Q: How does a binder grip a site that combines exposed hydrophobic side chains with a loop full of acids? It has to cover the first without stranding the second away from water. The target is a DUF1840 domain-containing protein from Pseudomonadota, and the binder is a nanobody.

Target: MLVTFKCKACGNVLMFGDVARQMLSMMGHCENIPGALEAEEVPDALANLKAAAQKIHQDEQAMKNQGDNQQPETEVDDVGSLDYEPVVSLHTRATPLIEMLEIAARENCYVMWQEG

Starting nanobody: QVQLVETGGGLVQPGGSLRLSCTASGFTLSKHNMYWVRQAPGKGLEWLSGIGGRRGRTSYARSVKGRFTISRDNAKNTLYLQMNSLQPDDTAVYFCVKEEVDEERDRYSLYWGQGTQVTVSS

The two are predicted to dock like this:
Amino acid sequence: MLVTFKCKACGNVLMFGDVARQMLSMMGHCENIPGALEAEEVPDALANLKAAAQKIHQDEQAMKNQGDNQQPETEVDDVGSLDYEPVVSLHTRATPLIEMLEIAARENCYVMWQEG
Amino acid sequence: QVQLVETGGGLVQPGGSLRLSCTASGFTLSKHNMYWVRQAPGKGLEWLSGIGGRRGRTSYARSVKGRFTISRDNAKNTLYLQMNSLQPDDTAVYFCVKEEVDEERDRYSLYWGQGTQVTVSS
């Protein structure tokens, strides 16, 4: 499943549904698709997403310094398990959505998401 | 510079077959996750299939599993989508998509080809 995040002030952000649900959780939002953030909800969602993404980044750096590099779990509904190196972290995958929320907060715009 | 060029679209009768090609330049296709995505008239984007960047694991949407086959030719740096048993509901613009990842700059995006039109009609 592809999920599209939309904001009037910038271009769309696409991600797979399993990643999108993780982003919604990291924002402190329910994982329902479709959904929306009202303009006044955007600053808190942005702060939550940035904090969660930074925590994941720090945890990955700690694991890398220990020399133990665990593969992410590959539970996806329609996509299956894809393989490449290096593994793309949730921190890196979050960057386009963080940028969208930053623009939405600055422009006082709502953000919505839907399948497709 | 990265470039994706889709070819092989066209008009086909119901039950027919087409093979789409996506020729990549500016990167080694076999090192990246690659996808096929379509957009039917008046509808949203639908992911169809993906192939992994190393071992070439494949995955399919339920709507196309058993009818569509993703593959690649690493010597030609080309991605394929073999489409069999085509029906009018398969009418769409079909896109080749590359994951763009820059871990050093914490950047993730998708790079899209221009798309190729597939029309299934009598």
């Amino acid at each position: 499943m592809l999920v599209t995040f939309k904001c009037k002030a910038c271009g769309n952000v696409l991600m797979f549904g399993d990643v999108a649900r993780q982003m919604l959780s990291m924002m402190g939002h329910c994982e329902n698709i479709p959904g929306a953030l009202e303009a006044e909800e955007v600053p808190d969602a942005l702060a939550n997403l940035k904090a969660a993404a930074q925590k994941i980044h720090q945890d990955e750096q700690a694991m890398k310094n220990q020399g133990d590099n665990q593969q992410p779990e590959t539970e996806v509904d329609d996509v299956g398990s894809l393989d490449y190196e290096p593994v793309v972290s949730l921190h890196t995958r979050a960057t386009p959505l963080i940028e969208m929320l930053e623009i939405a907060a600055r422009e006082n715009c709502y953000v919505m998401w839907q399948e497709g | 510079q990265v470039q994706l060029v889709e070819t092989g679209g066209g008009l086909v009768q119901p039950g027919g077959s087409l093979r789409l090609s996506c020729t990549a330049s500016g990167f080694t296709l076999s090192k990246h996750n690659m996808y096929w995505v379509r957009q039917a008239p008046g509808k949203g984007l639908e992911w169809l299939s993906g192939i992994g960047g190393r071992r070439g694991r494949t995955s399919y949407a339920r709507s196309v599993k058993g009818r569509f086959t993703i593959s690649r030719d690493n010597a030609k740096n080309t991605l394929y989508l073999q489409m069999n048993s085509l029906q009018p509901d398969d009418t769409a613009v079909y896109f080749c998509v590359k994951e763009e990842v820059d871990e050093e700059r914490d950047r993730y995006s998708l790079y899209w080809g221009q798309g190729t039109q597939v029309t299934v009609s009598s």

A: The structures and outcomes here are all computed, not measured. Numbering is sequential along each chain, not by an antibody scheme. At the start, the nanobody's framework residues Leu45, Trp47 and Trp112 cover the target's strand residues Leu2, Leu14 and Phe16. Its CDR1 and CDR2 loops meet the acidic target loop around Asp83, Tyr84 and Glu85, while CDR3 lies along the helical stretch from His91 to Glu99.

Q: That design is the current lead. In the first round, does the S59Y, Y108I variant bind more tightly?

A: No, less tightly, the prediction says. Ser59 hydrogen-bonds to the backbone of target Asp78, and Tyr108 nestles among target Val88, Thr92, Arg93 and Pro96, with a hydrogen bond to Arg93. Isoleucine lacks both ring and hydroxyl, but the variant cannot be placed reliably, so its contacts are unknown.

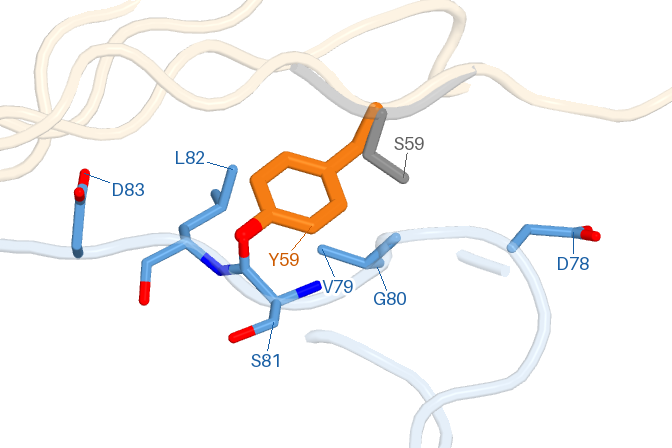
S59Y, overlaid on the earlier pose near target Asp78 and Val79, with the old side chain gray, the new one orange and target residues blue. Here and below, any dashes link polar atoms that lie close in one sampled model; only those that persist from model to model count as bonds in the text.

Q: Would you expect G52H with R57Q to loosen the hold?

A: Yes, the modelled hold loosens. In CDR2, Gly52 grazes target Leu82 and Asp83, and Arg57 rests against Asp83. Neither replacement keeps a steady contact, and framework packing on target Leu14 and Val79 also suffers. Added bulk or lost positive charge could be responsible.

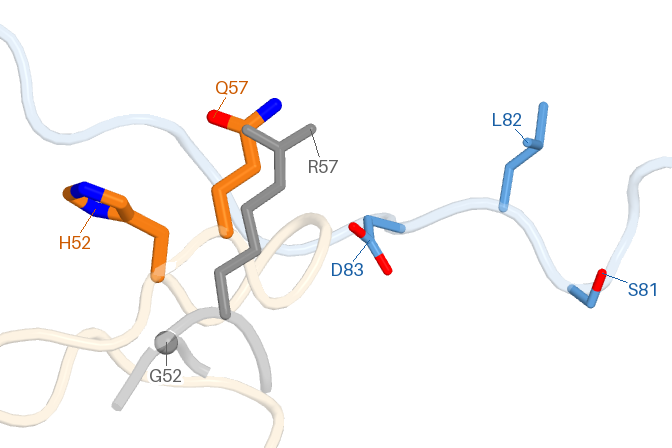
G52H and R57Q beside target Ser81, Leu82 and Asp83.

Q: With N33D and G52N, is binding tightened or loosened?

A: Greatly loosened, by the look of the prediction. Asn33 in CDR1 lies against target Leu82 and Tyr84, whereas the variant has no dependable pose. An aspartate might be repelled by the acidic loop, and an asparagine at 52 might crowd it.

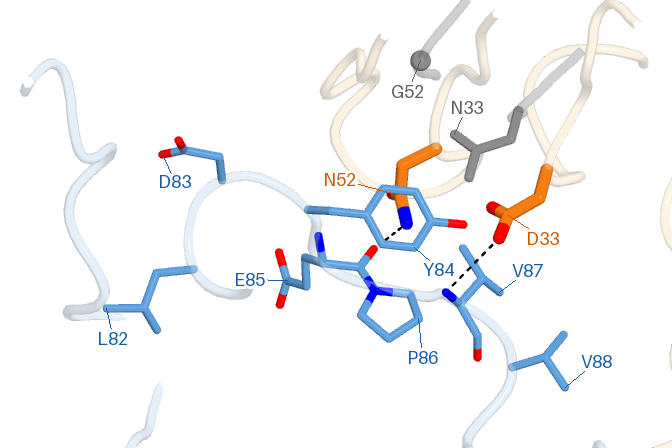
N33D and G52N with the target stretch from Leu82 to Val88.

Q: Should V101L with Y108R be considered a downgrade?

A: Yes, a large predicted downgrade. Both original CDR3 residues touch target Val88, and the variant's placement is uncertain. Arginine would bring positive charge near target Arg93, a plausible penalty, though the larger leucine may contribute.

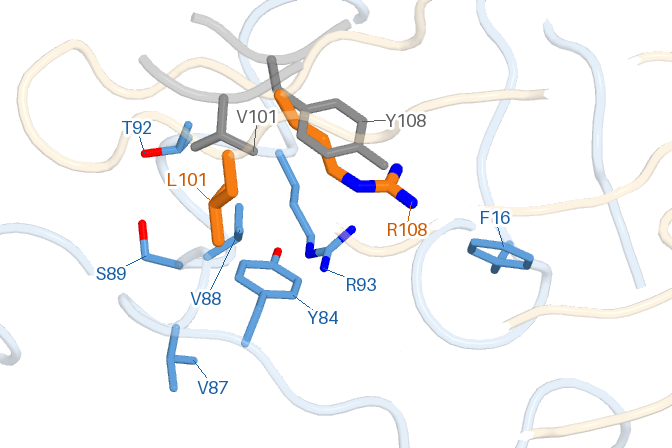
V101L and Y108R, overlaid on the earlier pose near target Val88, Thr92 and Arg93.

Q: Is binding preserved, improved or reduced following Y35L and R55F?

A: Predicted binding is about preserved, and the current lead stays. Leu35 gives up the tyrosine's packing against target Phe16 and Leu82. Phe55 leans on target Glu85, where arginine engaged Asp83. Binder Arg54 loses its salt bridge, but binder Leu110 gains contact with target Leu14, perhaps compensating.

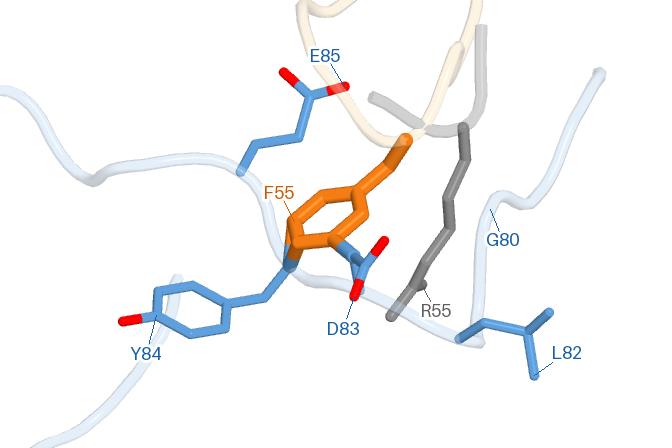
R55F near target Asp83, Tyr84 and Glu85.

Q: Does the S59Y, V101D variant bind more tightly than the current lead?

A: No, it is predicted to bind far less tightly, and no trustworthy pose emerges. Aspartate puts a charge where valine meets the hydrophobic target Val88, which is probably costly. Tyrosine may also disrupt Ser59's bond to the target backbone.

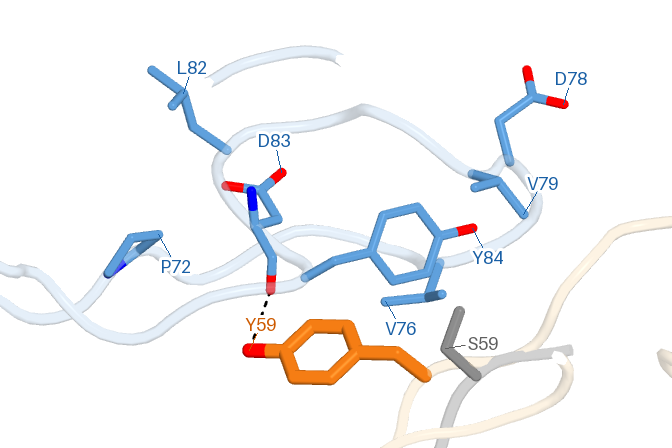
S59Y with target Asp78, Val79 and Leu82.

Q: Would you expect G52Y with E103I to loosen the hold?

A: Yes, it loosens in the prediction. Isoleucine's side chain cannot reproduce Glu103's hydrogen bond to target Thr92, and tyrosine needs much more room than glycine beside the target loop. Without a reliable pose, both explanations remain guesses.

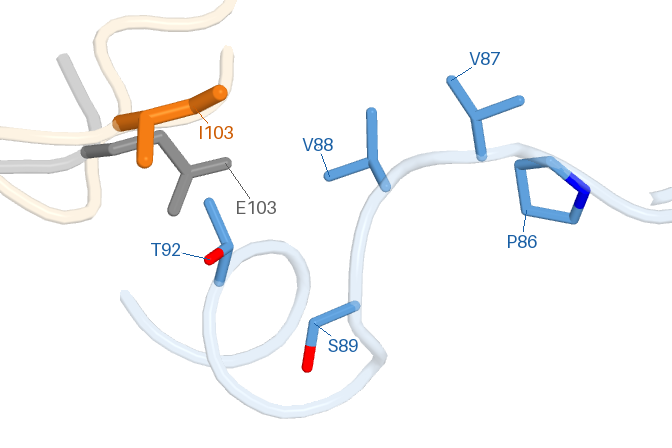
E103I near target Val88, Ser89 and Thr92.

Q: With R54K and L110R, is binding tightened or loosened?

A: Sharply loosened, as modelled. Arg54 forms a salt bridge with target Glu85 and a backbone hydrogen bond with Asp83, while Leu110 brushes target Leu14. The new contacts cannot be assigned. Lysine keeps the charge at 54, but arginine at 110 adds one beside a hydrophobic patch, possibly a poor match.

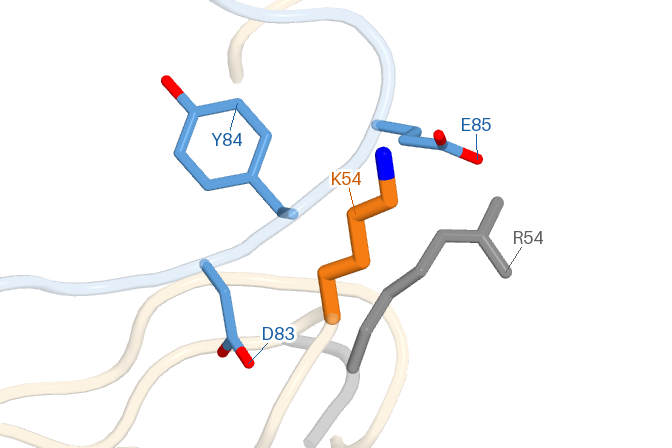
R54K, overlaid on the earlier pose beside target Asp83, Tyr84 and Glu85.

Q: Is R57K with R107Y a downgrade from the current lead?

A: No, it is a large predicted upgrade and becomes the current lead. Lys57 keeps the contact with target Asp83 and adds a salt bridge. Tyr107 only skims target Thr92, giving up arginine's bridge to target Glu99. Binder Asn33 and Tyr35 leave target Leu82, gaining a hydrogen bond to the Pro86 backbone and packing against Tyr84, respectively. Binder Ser59 also bonds to Tyr84. This rearranged grip may explain the gain, but neither mutation can be credited alone.

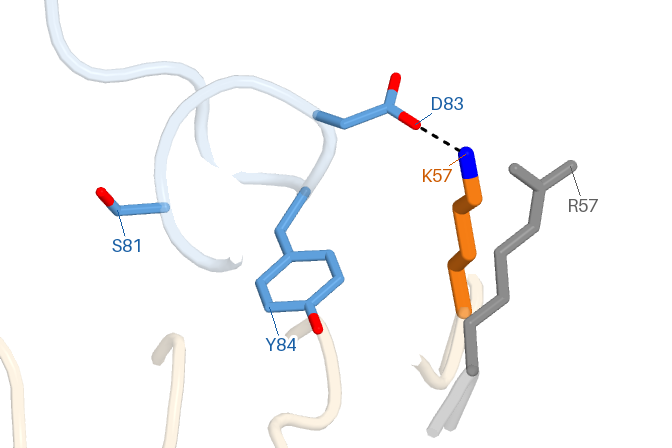
R57K with target Ser81, Asp83 and Tyr84.

Q: Is binding preserved, improved or reduced following G52E and Y108F?

A: Predicted binding is much reduced, with no convincing placement. Phenylalanine keeps Tyr108's ring but cannot make a side-chain hydrogen bond to target Arg93. Glutamate adds bulk and negative charge where Gly52 now grazes target Tyr84 and Glu85. Either could do harm.

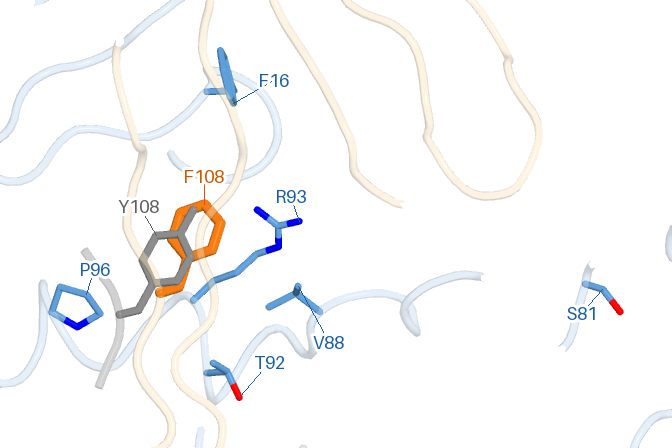
Y108F with target Val88, Thr92, Arg93 and Pro96.

Q: Does the Y35L, G52M variant bind more tightly?

A: No, far less tightly in the model. Leu35 retains target Phe16 but loses Tyr84, and Met52 hardly reaches target Glu85. The nanobody shifts, breaking the hydrogen bonds from its Asn33 and Gly53 to the target backbone. Since an earlier pairing tolerates Y35L, suspicion falls on methionine, without proof.

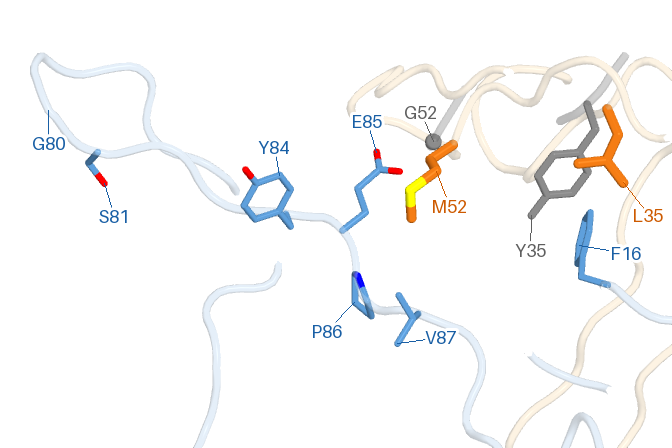
Y35L and G52M near target Phe16, Tyr84 and Glu85.

Q: Would you expect R54S with K57R to loosen the hold?

A: Yes, the computed hold loosens. Arg54's backbone hydrogen bond, now to target Glu85, gives way to glancing contacts from serine. Arg57 touches target Asp83 without lysine's salt bridge. Binder Asn33 and Ser59 lose hydrogen bonds too, suggesting a less secure fit on the loop.

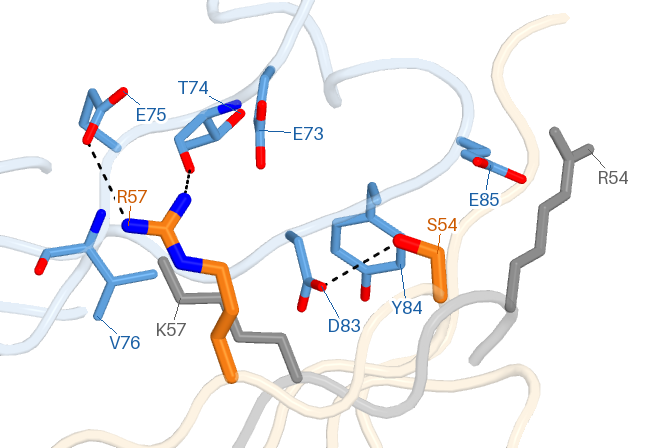
R54S and K57R with target Asp83, Tyr84 and Glu85.

Q: With I51W and V101H, is binding tightened or loosened?

A: Loosened a great deal, going by the prediction. Ile51 just reaches target Tyr84, while tryptophan finds no steady partner. His101 still meets target Val88, but the nanobody moves and loses hydrogen bonds to the backbone of target Glu85 and Pro86. Either larger side chain might force that movement.

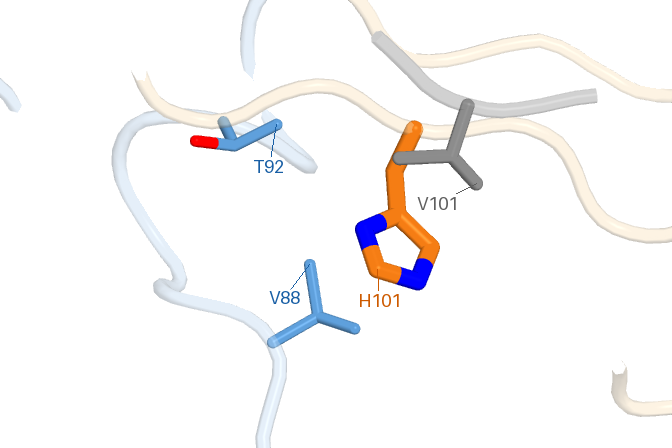
V101H beside target Val88 and Thr92.

Q: Should G52F with R55E count as a downgrade?

A: Yes, a severe one in the prediction. Phe52 gains packing against target Tyr84, but the pose shifts and binder Asn33 and Tyr35 lose theirs. In the current lead Arg55 forms a salt bridge with target Glu85. Glutamate makes no lasting contact, as might be expected between like charges.

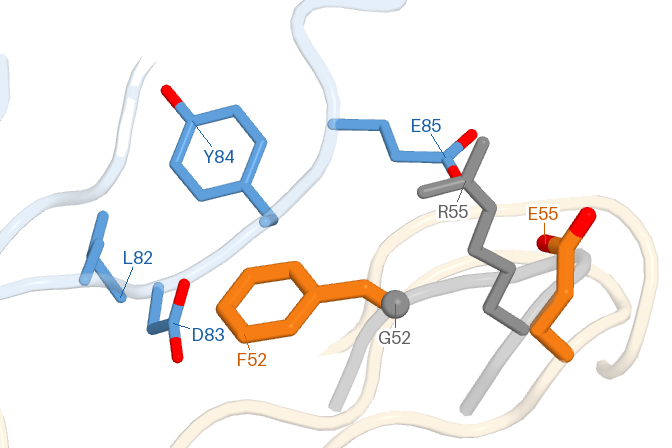
G52F and R55E near target Asp83, Tyr84 and Glu85.

Q: Is binding preserved, improved or reduced following K31R and K57R?

A: Reduced, as computed. Position 31 in CDR1 still brushes target Pro86, and Arg57 keeps the bridge to target Asp83, so the mutated sites explain little. The losses lie elsewhere: binder Asn33 and Ser59 lose interactions with target Tyr84, and binder Arg55 loses its bridge to Glu85.

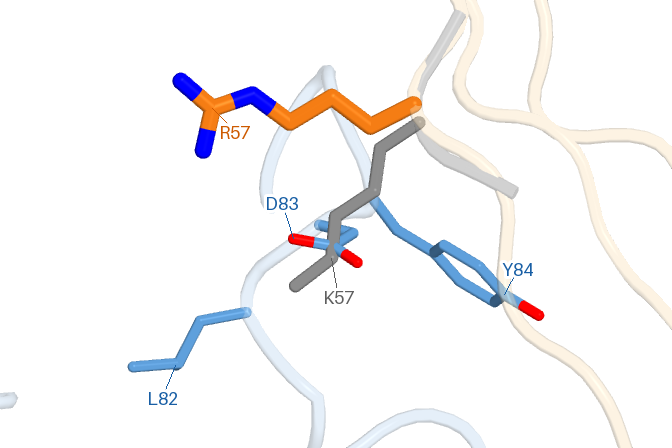
K57R beside target Leu82, Asp83 and Tyr84.

Q: Does the K31D, Y35W variant bind more tightly?

A: Yes, it is predicted to, and it becomes the current lead. Asp31, like lysine, only grazes target Pro86. Trp35 keeps target Phe16 but leaves Tyr84, while binder Trp47 and Ser59 settle against target Leu82. The broader ring may suit this hydrophobic patch, although the round does not separate the two mutations.

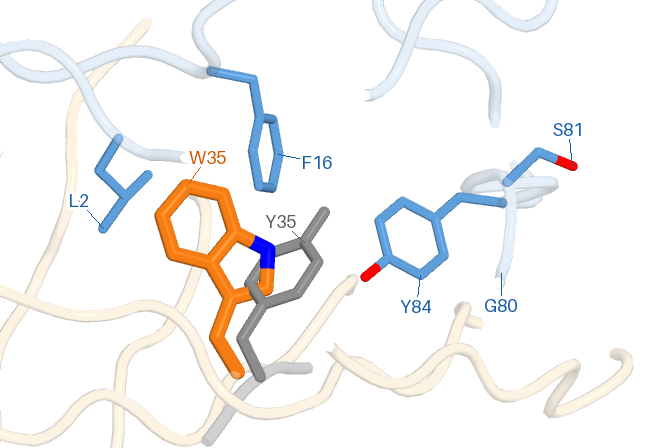
Y35W with target Leu2, Phe16 and Tyr84.

Q: Would you expect L29I with K57R to loosen the hold?

A: No, the predicted hold is essentially unchanged, so the current lead stands. Neither residue at 29 engages the target steadily, and arginine bridges to target Asp83 as lysine does. Packing against target Leu82 passes from binder Trp47 and Ser59 to Asn33, among exchanges that seem to balance.

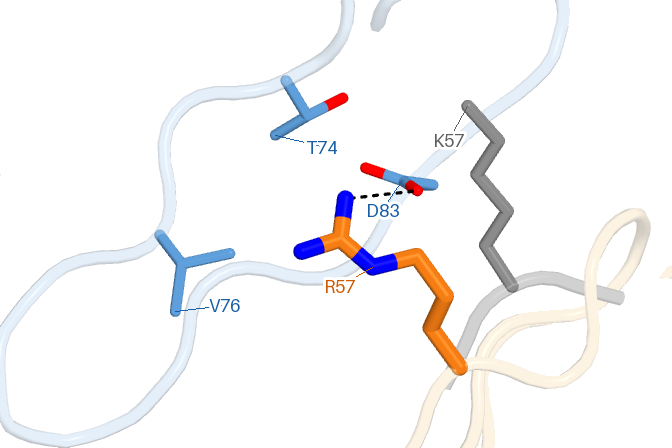
K57R with target Thr74, Val76 and Asp83.

Q: With K57R and E100S, is binding tightened or loosened?

A: Tightened, by the look of the model, and both mutations are kept. Arg57 loses lysine's bridge to target Asp83, and neither residue at 100 has a steady target contact. Nearby in CDR3, however, Val101 gains packing and Asp106 a hydrogen bond with target Thr92, and Tyr107 meets target Thr95. As K57R brings no gain in its other pairings, serine may be helping CDR3 settle, but that is an inference.

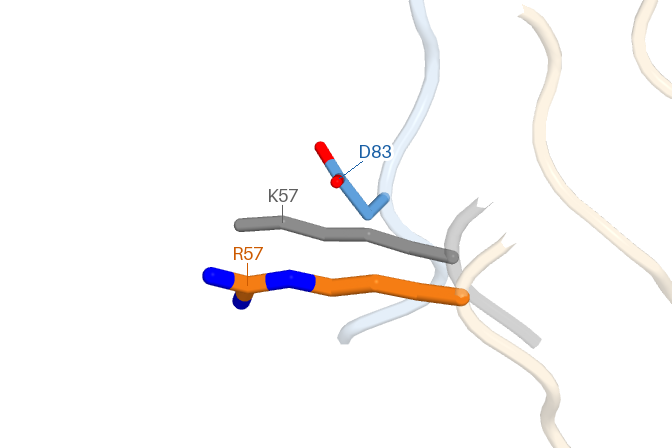
K57R near target Asp83.

Q: Which design comes out best overall?

A: That one, with far better predicted binding than the start. It carries K31D, Y35W, E100S and R107Y, with position 57 back to arginine.

Its sequence: QVQLVETGGGLVQPGGSLRLSCTASGFTLSDHNMWWVRQAPGKGLEWLSGIGGRRGRTSYARSVKGRFTISRDNAKNTLYLQMNSLQPDDTAVYFCVKESVDEERDYYSLYWGQGTQVTVSS

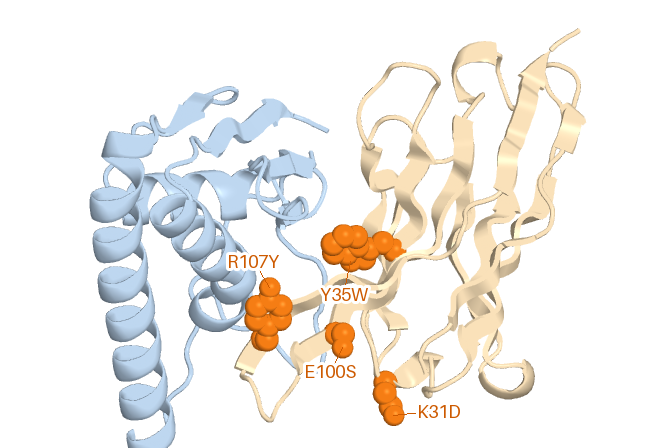
The whole complex, with the target pale blue, the binder pale orange and the side chains changed by K31D, Y35W, E100S and R107Y as orange spheres.

Q: So what does this target want from a binder?

A: The predictions favor hydrophobic cover for the target's Leu2, Leu14 and Phe16, supplied by binder Trp35, Val37, Leu45, Trp47, Leu110 and Trp112.

Along the helical stretch they favor rings that can also hydrogen-bond: binder Tyr108 bonds to target Arg93 and Tyr107 to target Glu99, and both lie against Pro96. Beside them, a small hydrophobic Val101 fits target Val88 and Thr92. Acids have a place here, with binder Glu99 pairing with target Arg93, and Asp106 bonding to target His91 and Thr92.

At the acidic loop, binder Asn33 rests on target Tyr84 and Arg55 pairs with Glu85, while position 57 can be lysine or arginine depending on context. The predictions favor keeping glycine at 52, since every variant replacing it fares worse. They also disfavor variants that replace Val101 or Tyr108, put tyrosine at 59, add acids at 33 or 55, or place a charge at 110. All of those mutations come paired with another, so the warnings that recur across rounds carry the most weight.